# Fitting a minibinder to a GntR-type domain

An arginine on a loop near the target's C-terminal end anchors our tour of this site, which also spans neighbouring helices. The target is an HTH gntR-type domain-containing protein from Actinomycetes, and the binder has 91 residues. All structures and outcomes here are computed, not measured.

Target sequence: MMEFDPTRPKWQQIADVIRQRIASGEYPARHLVSEVRLESEFGVARTTVRKATAELRDEGLIVTTRGMGSFVSDRNPPEGERQGAE

Starting binder: SEPDALERRLKRSDGDFRVLVYVLTSVVRMYAEKEISRRRIKRILRLVRKKLKRSKNPEAVRRLRKKIERKARKYGLESDEPFFERLIFGD

Folding the sequences together gives this model.
């Protein structure tokens, strides 16, 4: 699993792993999604991790609070979210 | 197989939005890559619909609709959007 498929972008594969951990409960609601730890775990650049977490945020699986970090969402998505076009 | 594992996880789920996103993301990719039959994806998407209705969560519906649109565009599957939407949302 930790070996990357060279035919797909690494950030997509990282996002897939994190989605699976969230879906399985390995990452429960409010679990801190640490970019530093993910960089170390997957052996990739910060920008690659950030692409993965940006996708997860767009999907509503993680929520980022400025100055606090990124955390796994509750099982129900929050209401009234701002458009994540940024 | 991967489709079987996704179906099992979905069956164990109680409509958890995060599980629905995971399953949906996986099967749309497999469909785009021709790794899942039309019959199999229909079965899984119908189960997603069942779980989505059980959740009674309008925000989950809105997010999954946007996700389908974005993934279809990403993979060049715009002509398949009605097929996905009919199965997942009852359109």
């Amino acid at each position: 699993m930790m070996e990357f498929d060279p035919t797909r972008p690494k950030w997509q594969q990282i996002a897939d792993v994190i989605r699976q951990r969230i879906a399985s409960g390995e990452y429960p609601a409010r679990h801190l999604v640490s970019e530093v730890r993910l960089e170390s775990e997957f052996g990739v650049a910060r920008t690659t991790v950030r692409k993965a977490t940006a996708e997860l945020r767009d999907e509503g699986l993680i929520v980022t609070t400025r100055g606090m970090g990124s955390f796994v969402s509750d099982r129900n998505p929050p209401e009234g979210e701002r458009q994540g076009a940024e | 197989s991967e489709p079987d594992a996704l179906e099992r996880r979905l069956k164990r789920s109680d409509g958890d939005f995060r599980v629905l996103v995971y399953v949906l993301t996986s099967v749309v990719r497999m469909y785009a890559e021709k790794e899942i039959s039309r019959r199999r994806i229909k079965r899984i998407l119908r189960l997603v619909r069942k779980k989505l209705k059980r959740s009674k969560n309008p925000e989950a519906v809105r997010r999954l609709r946007k996700k389908i649109e974005r993934k279809a565009r990403k993979y060049g599957l715009e002509s398949d959007e009605p097929f996905f939407e009919r199965l997942i949302f009852g359109d």

That arginine is the target's R75. Each trial changes binder residues in the incumbent, the best design so far.

## Trial 1

Q: How would F17L with N57D change the binder's engagement with the target?

A: Predicted engagement weakens sharply, and no reliable pose emerges. In the incumbent, helix 2's F17 and loop residue N57 rest on target P77, hydrogen-bonding to R75 and N76 respectively. Either change could unsettle this grip.

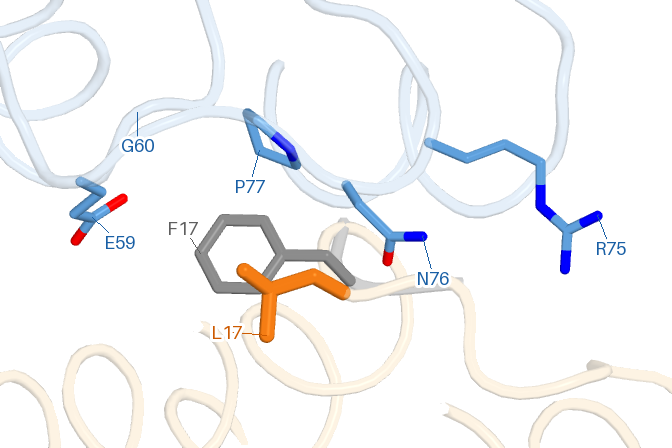
F17L beside target R75, N76 and P77, with the old side chain gray, the new one orange and target residues blue. In every panel, a dashed line is a polar contact in that particular model; the discussion ignores those that don't recur across predictions.

## Trial 2

Q: Does R18W with R63Y improve complementarity?

A: No, predicted binding is far worse, with placement uncertain. Helix 2's R18 lies against target I22, L61, D74 and R75, while helix 4's R63 pairs with target E81. Rigid rings may fit poorly where flexible arginines sit.

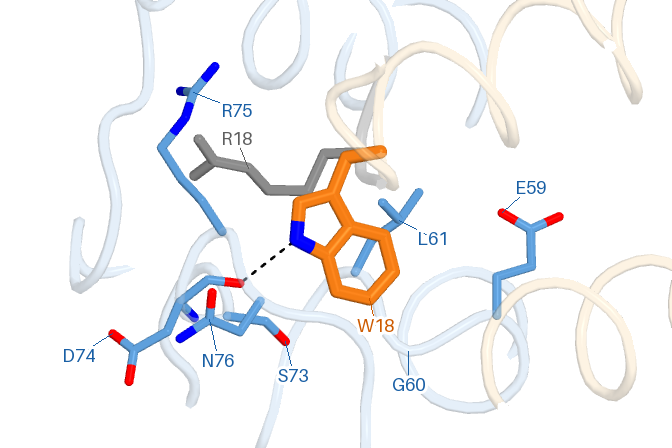
R18W near target L61, S73, D74 and R75.

## Trial 3

Q: Is R70K tolerated without loss of affinity?

A: Yes, and predicted affinity even improves. On helix 4, arginine forms a salt bridge with target D58. Lysine reaches both D58 and E55, which may outweigh small packing losses elsewhere. This becomes the incumbent.

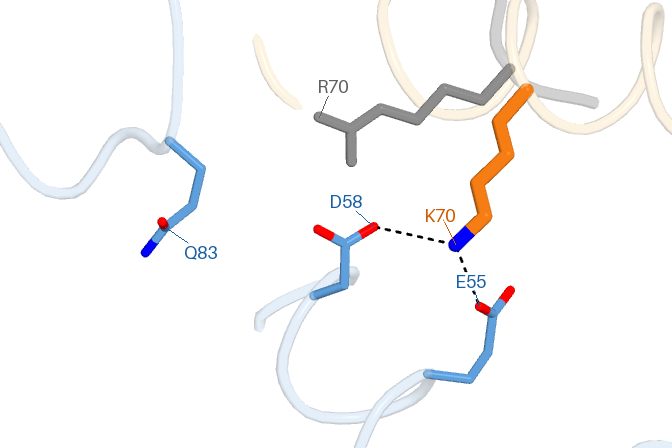
R70K with target E55 and D58.

## Trial 4

Q: Do D16E and K74E make the binder stickier?

A: No, it is predicted to be much less sticky, with no dependable pose. Loop residue D16 rests on target R75, and helix 4's K74 hydrogen-bonds to target Q12. Extra length at 16 or an acid near target E55 could be responsible.

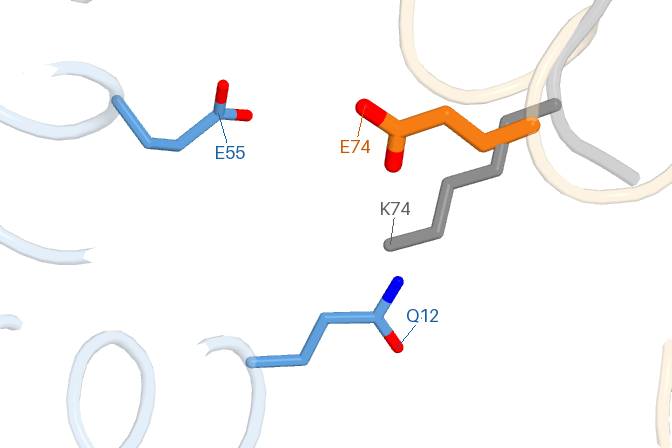
K74E, laid onto the earlier pose, near target Q12 and E55.

## Trial 5

Q: Is R62N with K66M a gain, a loss or neutral for binding?

A: A predicted loss. Neither helix 4 position holds a steady target contact before or after. Contacts elsewhere both appear and vanish, leaving no clear explanation.

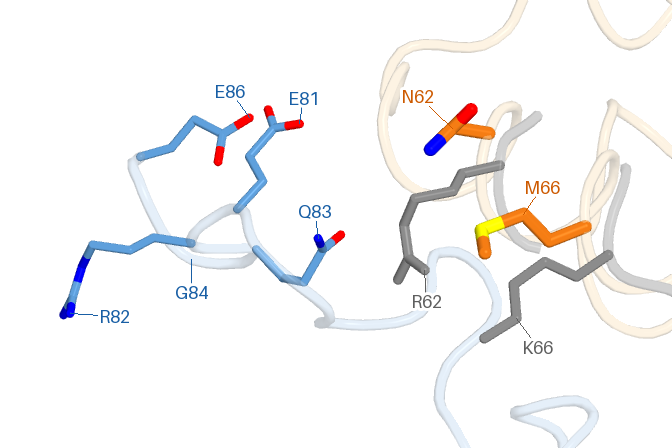
R62N and K66M with target E81, R82 and Q83.

## Trial 6

Q: Is T25W with K66T neutral for binding?

A: No, it is predicted to be highly detrimental. Helix 2's T25 touches target R19, whereas tryptophan meets target E59. The binder shifts and its F17 leaves target G60 and P77, suggesting excess bulk. Position 66 still makes no steady contact.

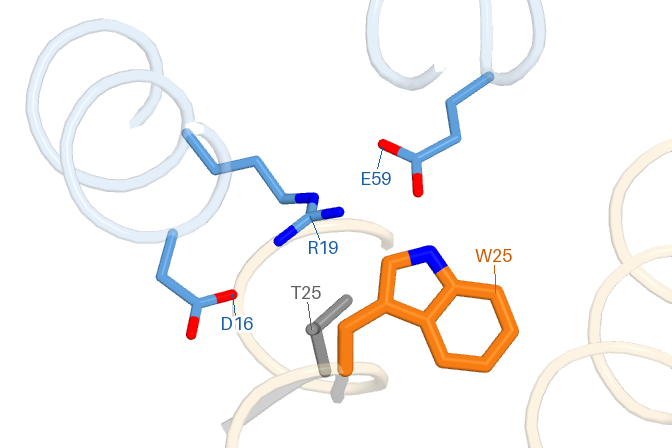
T25W among target D16, R19 and E59.

## Trial 7

Q: How would D14P with K74L affect engagement?

A: It weakens greatly in the prediction. Loop residue D14 loses a backbone hydrogen bond with target R75, and position 74 loses its bond to target Q12. Proline restricts the backbone and leucine's side chain cannot hydrogen-bond, so either may contribute.

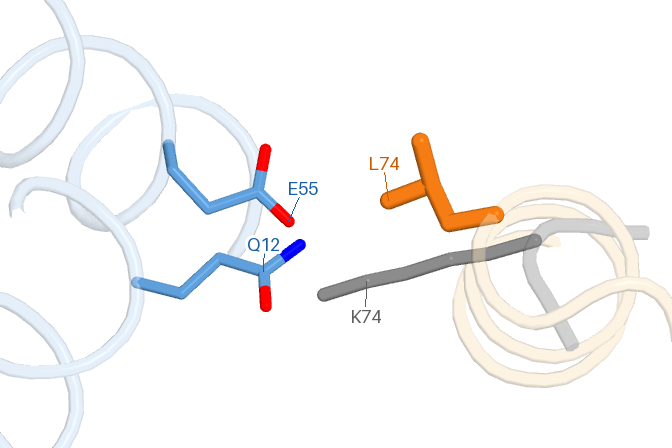
K74L near target Q12 and E55.

## Trial 8

Q: Does T25V with K67L improve complementarity?

A: Yes, predicted binding improves. Valine keeps threonine's size and contact with target R19, adding target E59. On helix 4, leucine gives up lysine's salt bridges but still touches that glutamate, and no longer puts a positive charge beside R19. Nonpolar packing may suit this patch. Both changes enter the incumbent.

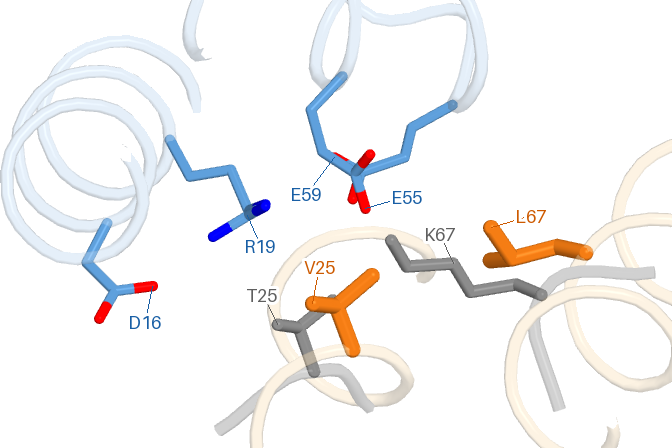
K67L and T25V with target R19, E55 and E59.

## Trial 9

Q: Are D16N and E33R tolerated without loss of affinity?

A: Yes, computed affinity rises. Asparagine stays against target R75, though without aspartate's salt bridge. Position 33 on helix 2, previously without steady contact, now hydrogen-bonds to target T7 and leans on R8 despite their like charges. That added reach may help, though neither change is isolated. Both are carried forward.

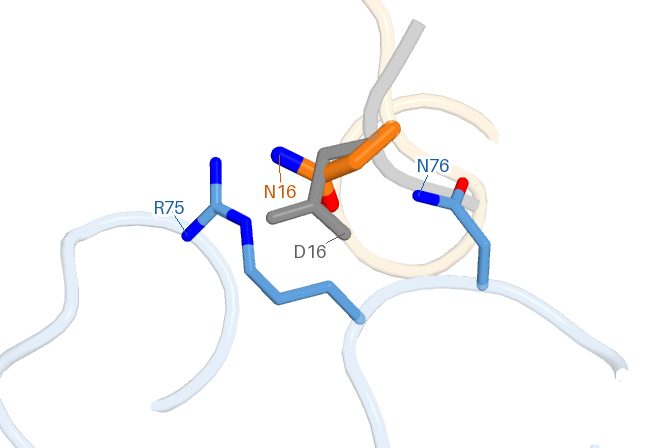
D16N beside target R75 and N76.

## Trial 10

Q: Do Y22F and K70Y make the binder stickier?

A: No, less sticky, by prediction. On helix 2, phenylalanine keeps tyrosine's contacts with target R19, Q20 and A23. Y70 trades the salt bridge with target D58 for a hydrogen bond to E55. Lost charge pairing is plausible as a cause, but the missing hydroxyl at 22 could matter too.

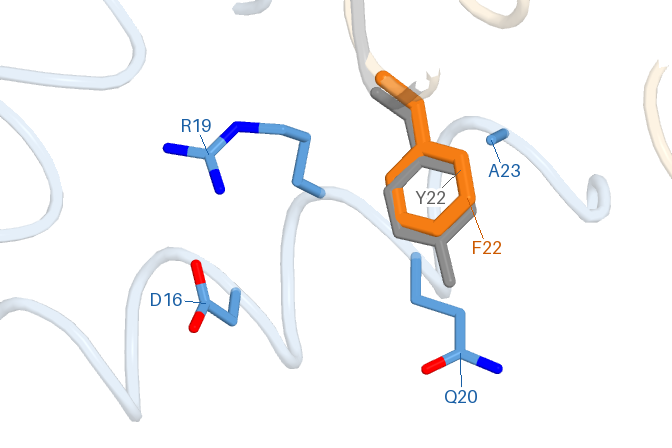
Y22F against target R19, Q20 and A23.

## Trial 11

Q: Does N16H count as a gain, a loss or neutral?

A: A large predicted loss. Histidine leaves target R75 and only grazes P78 and Q83. The binder shifts, breaking D14's salt bridge and F17's backbone bonds to the target loop. Position 16 seems to need a compact side chain.

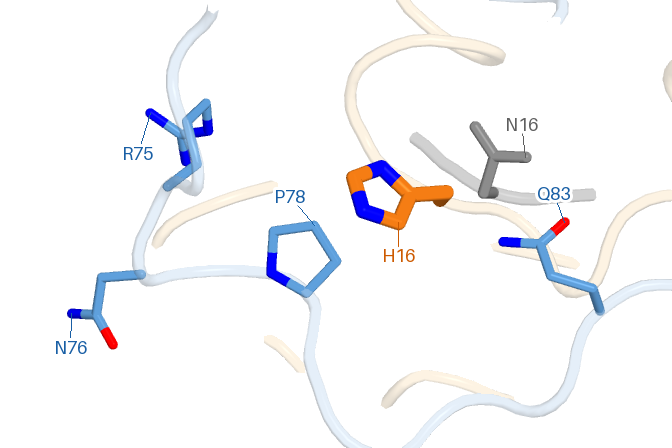
N16H with target R75, N76, P78 and Q83.

## Trial 12

Q: Is F17S with R33Q neutral for binding?

A: No, the predicted harm is large. Serine gives up phenylalanine's packing on target G60 and P77 and its backbone bonds, merely brushing N76. Glutamine loses target T7 and scarcely reaches R8. Both smaller residues probably leave surface uncovered.

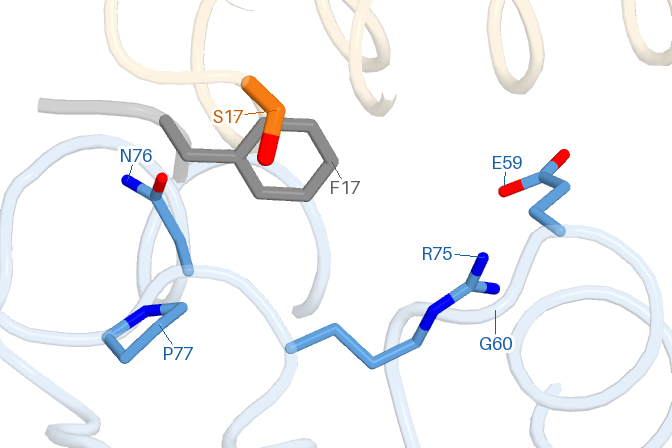
F17S near target G60, R75, N76 and P77.

## Trial 13

Q: How would K71Y alter engagement?

A: Predicted engagement falls steeply. Helix 4's K71 forms salt bridges with target E55 and E59, which tyrosine replaces with hydrogen bonds. Charge pairing apparently matters here, even with the target's positive R19 nearby.

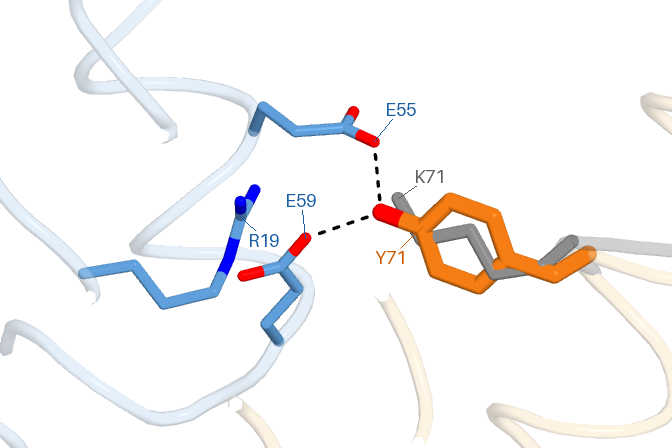
K71Y among target R19, E55 and E59.

## Trial 14

Q: Does V25I with E59R improve complementarity?

A: No, modelled binding worsens greatly. Isoleucine retains target R19 and adds target E59. The binder's own position 59, on helix 4, keeps target P77 and adds E79, while binder N57 loses E79 and R29 loses R8. These modest exchanges do not explain so large a drop.

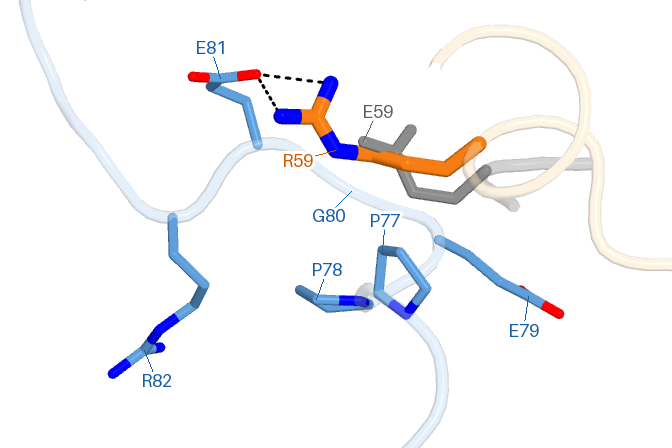
E59R beside target P77, P78 and E79.

## Trial 15

Q: Are V19I and E59L tolerated without loss of affinity?

A: No, predicted affinity drops. Helix 2's position 19 still touches target A23, and leucine keeps target P77 while adding Q83. Binder R9 and N57 lose target S24 and E79 respectively, perhaps reflecting a poorer fit.

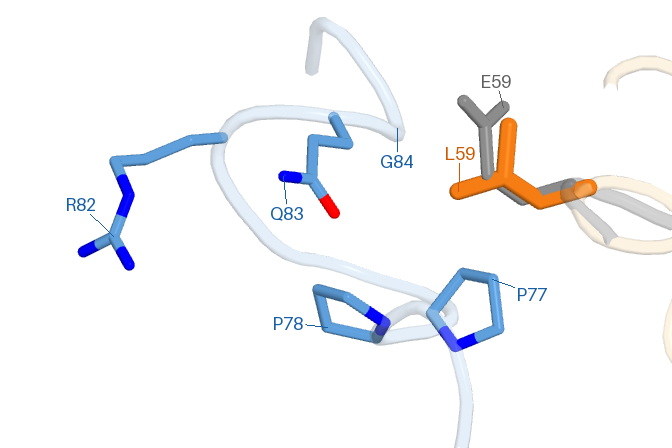
E59L near target P77 and Q83.

## Trial 16

Q: Does R18E make the binder stickier?

A: No, it is predicted to be less sticky. Glutamate gains a salt bridge with target R75 but loses L61, V72 and the bond to S73's backbone. Binder D14 and N16 lose their R75 contacts, so the new acid may compete with the existing grip.

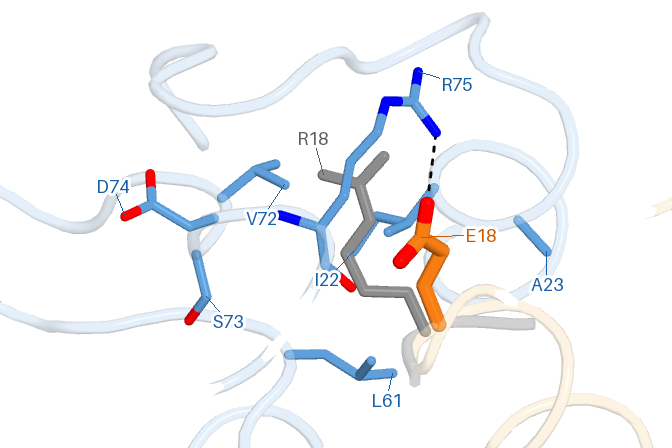
R18E with target I22, L61, S73 and R75.

## Trial 17

Q: Is R18N with A60M a gain, a loss or neutral?

A: About neutral in the prediction, so the incumbent stays. Asparagine keeps target I22 and L61 but loses V72, S73 and R75. On helix 4, methionine adds target N76 to alanine's P77 contact. Arginine's full reach seems dispensable in this pairing.

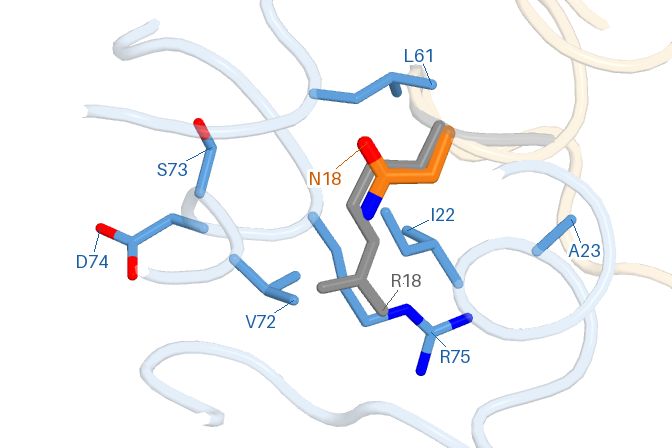
R18N near target I22, L61, V72 and R75.

## Trial 18

Q: Is N16R with V25T neutral for binding?

A: No, it is predicted to be very damaging, and the pose becomes uncertain. N16 and V25 touch target R75 and R19 respectively. Earlier incumbents accommodate T25, so suspicion falls on placing a long, positive side chain beside R75.

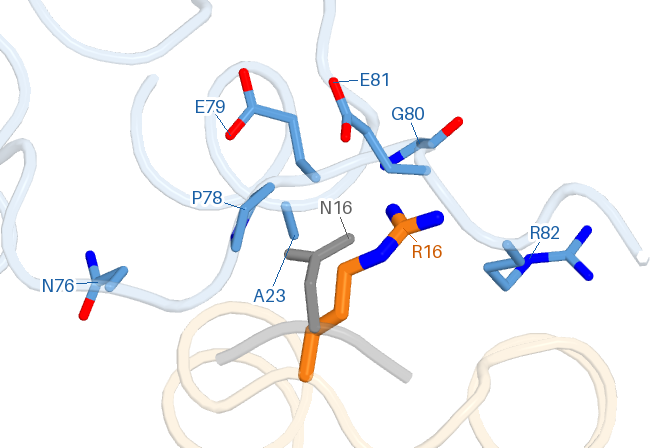
N16R with target N76, P78 and E79.

## Trial 19

Q: How would A60M alone change engagement?

A: Predicted engagement is essentially unchanged, and the incumbent stays. Methionine again adds target N76 to the P77 contact, without evident benefit. This suggests R18N is also roughly neutral in trial 17.

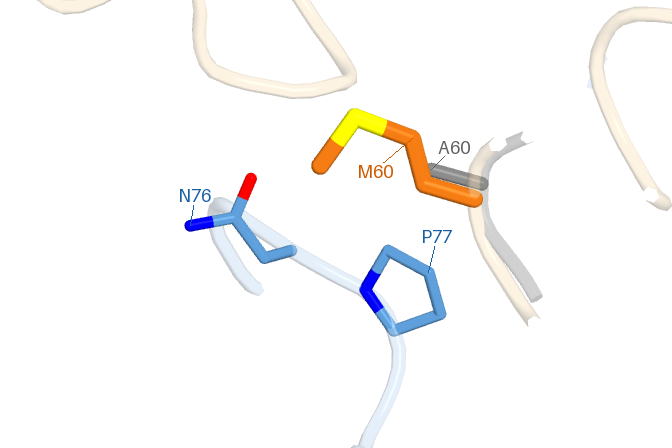
A60M against target N76 and P77.

## What this target wants

The best design comes from trial 9 and carries D16N, T25V, E33R, K67L and R70K. Its predicted binding is far better than the start's, with a confidently modelled interface.

Final binder: SEPDALERRLKRSDGNFRVLVYVLVSVVRMYARKEISRRRIKRILRLVRKKLKRSKNPEAVRRLRKLIEKKARKYGLESDEPFFERLIFGD

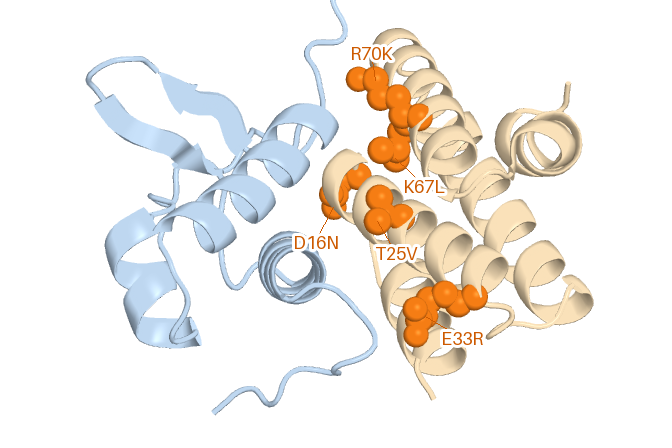
The final complex, with the target pale blue, the binder pale orange and side chains that differ from the start as orange spheres.

Along the target's R75–P77 loop, the predictions favor binder D14, a compact residue at 16 and phenylalanine at 17. Position 18 covers target I22 and L61 with arginine or, apparently, asparagine. Further along helix 2, they favor keeping V19 and Y22 against target A23, a small V25 against R19, and R33 reaching T7 and R8. On helix 4, they favor L67 beside lysines at 70, 71 and 74, which face the target's acidic E55, D58 and E59.

The clearest things to avoid are histidine at 16, glutamate at 18 and tyrosine at 71. Paired changes also argue, less directly, against bulk at 25, shrinking F17 and replacing the binder's E59 or K74.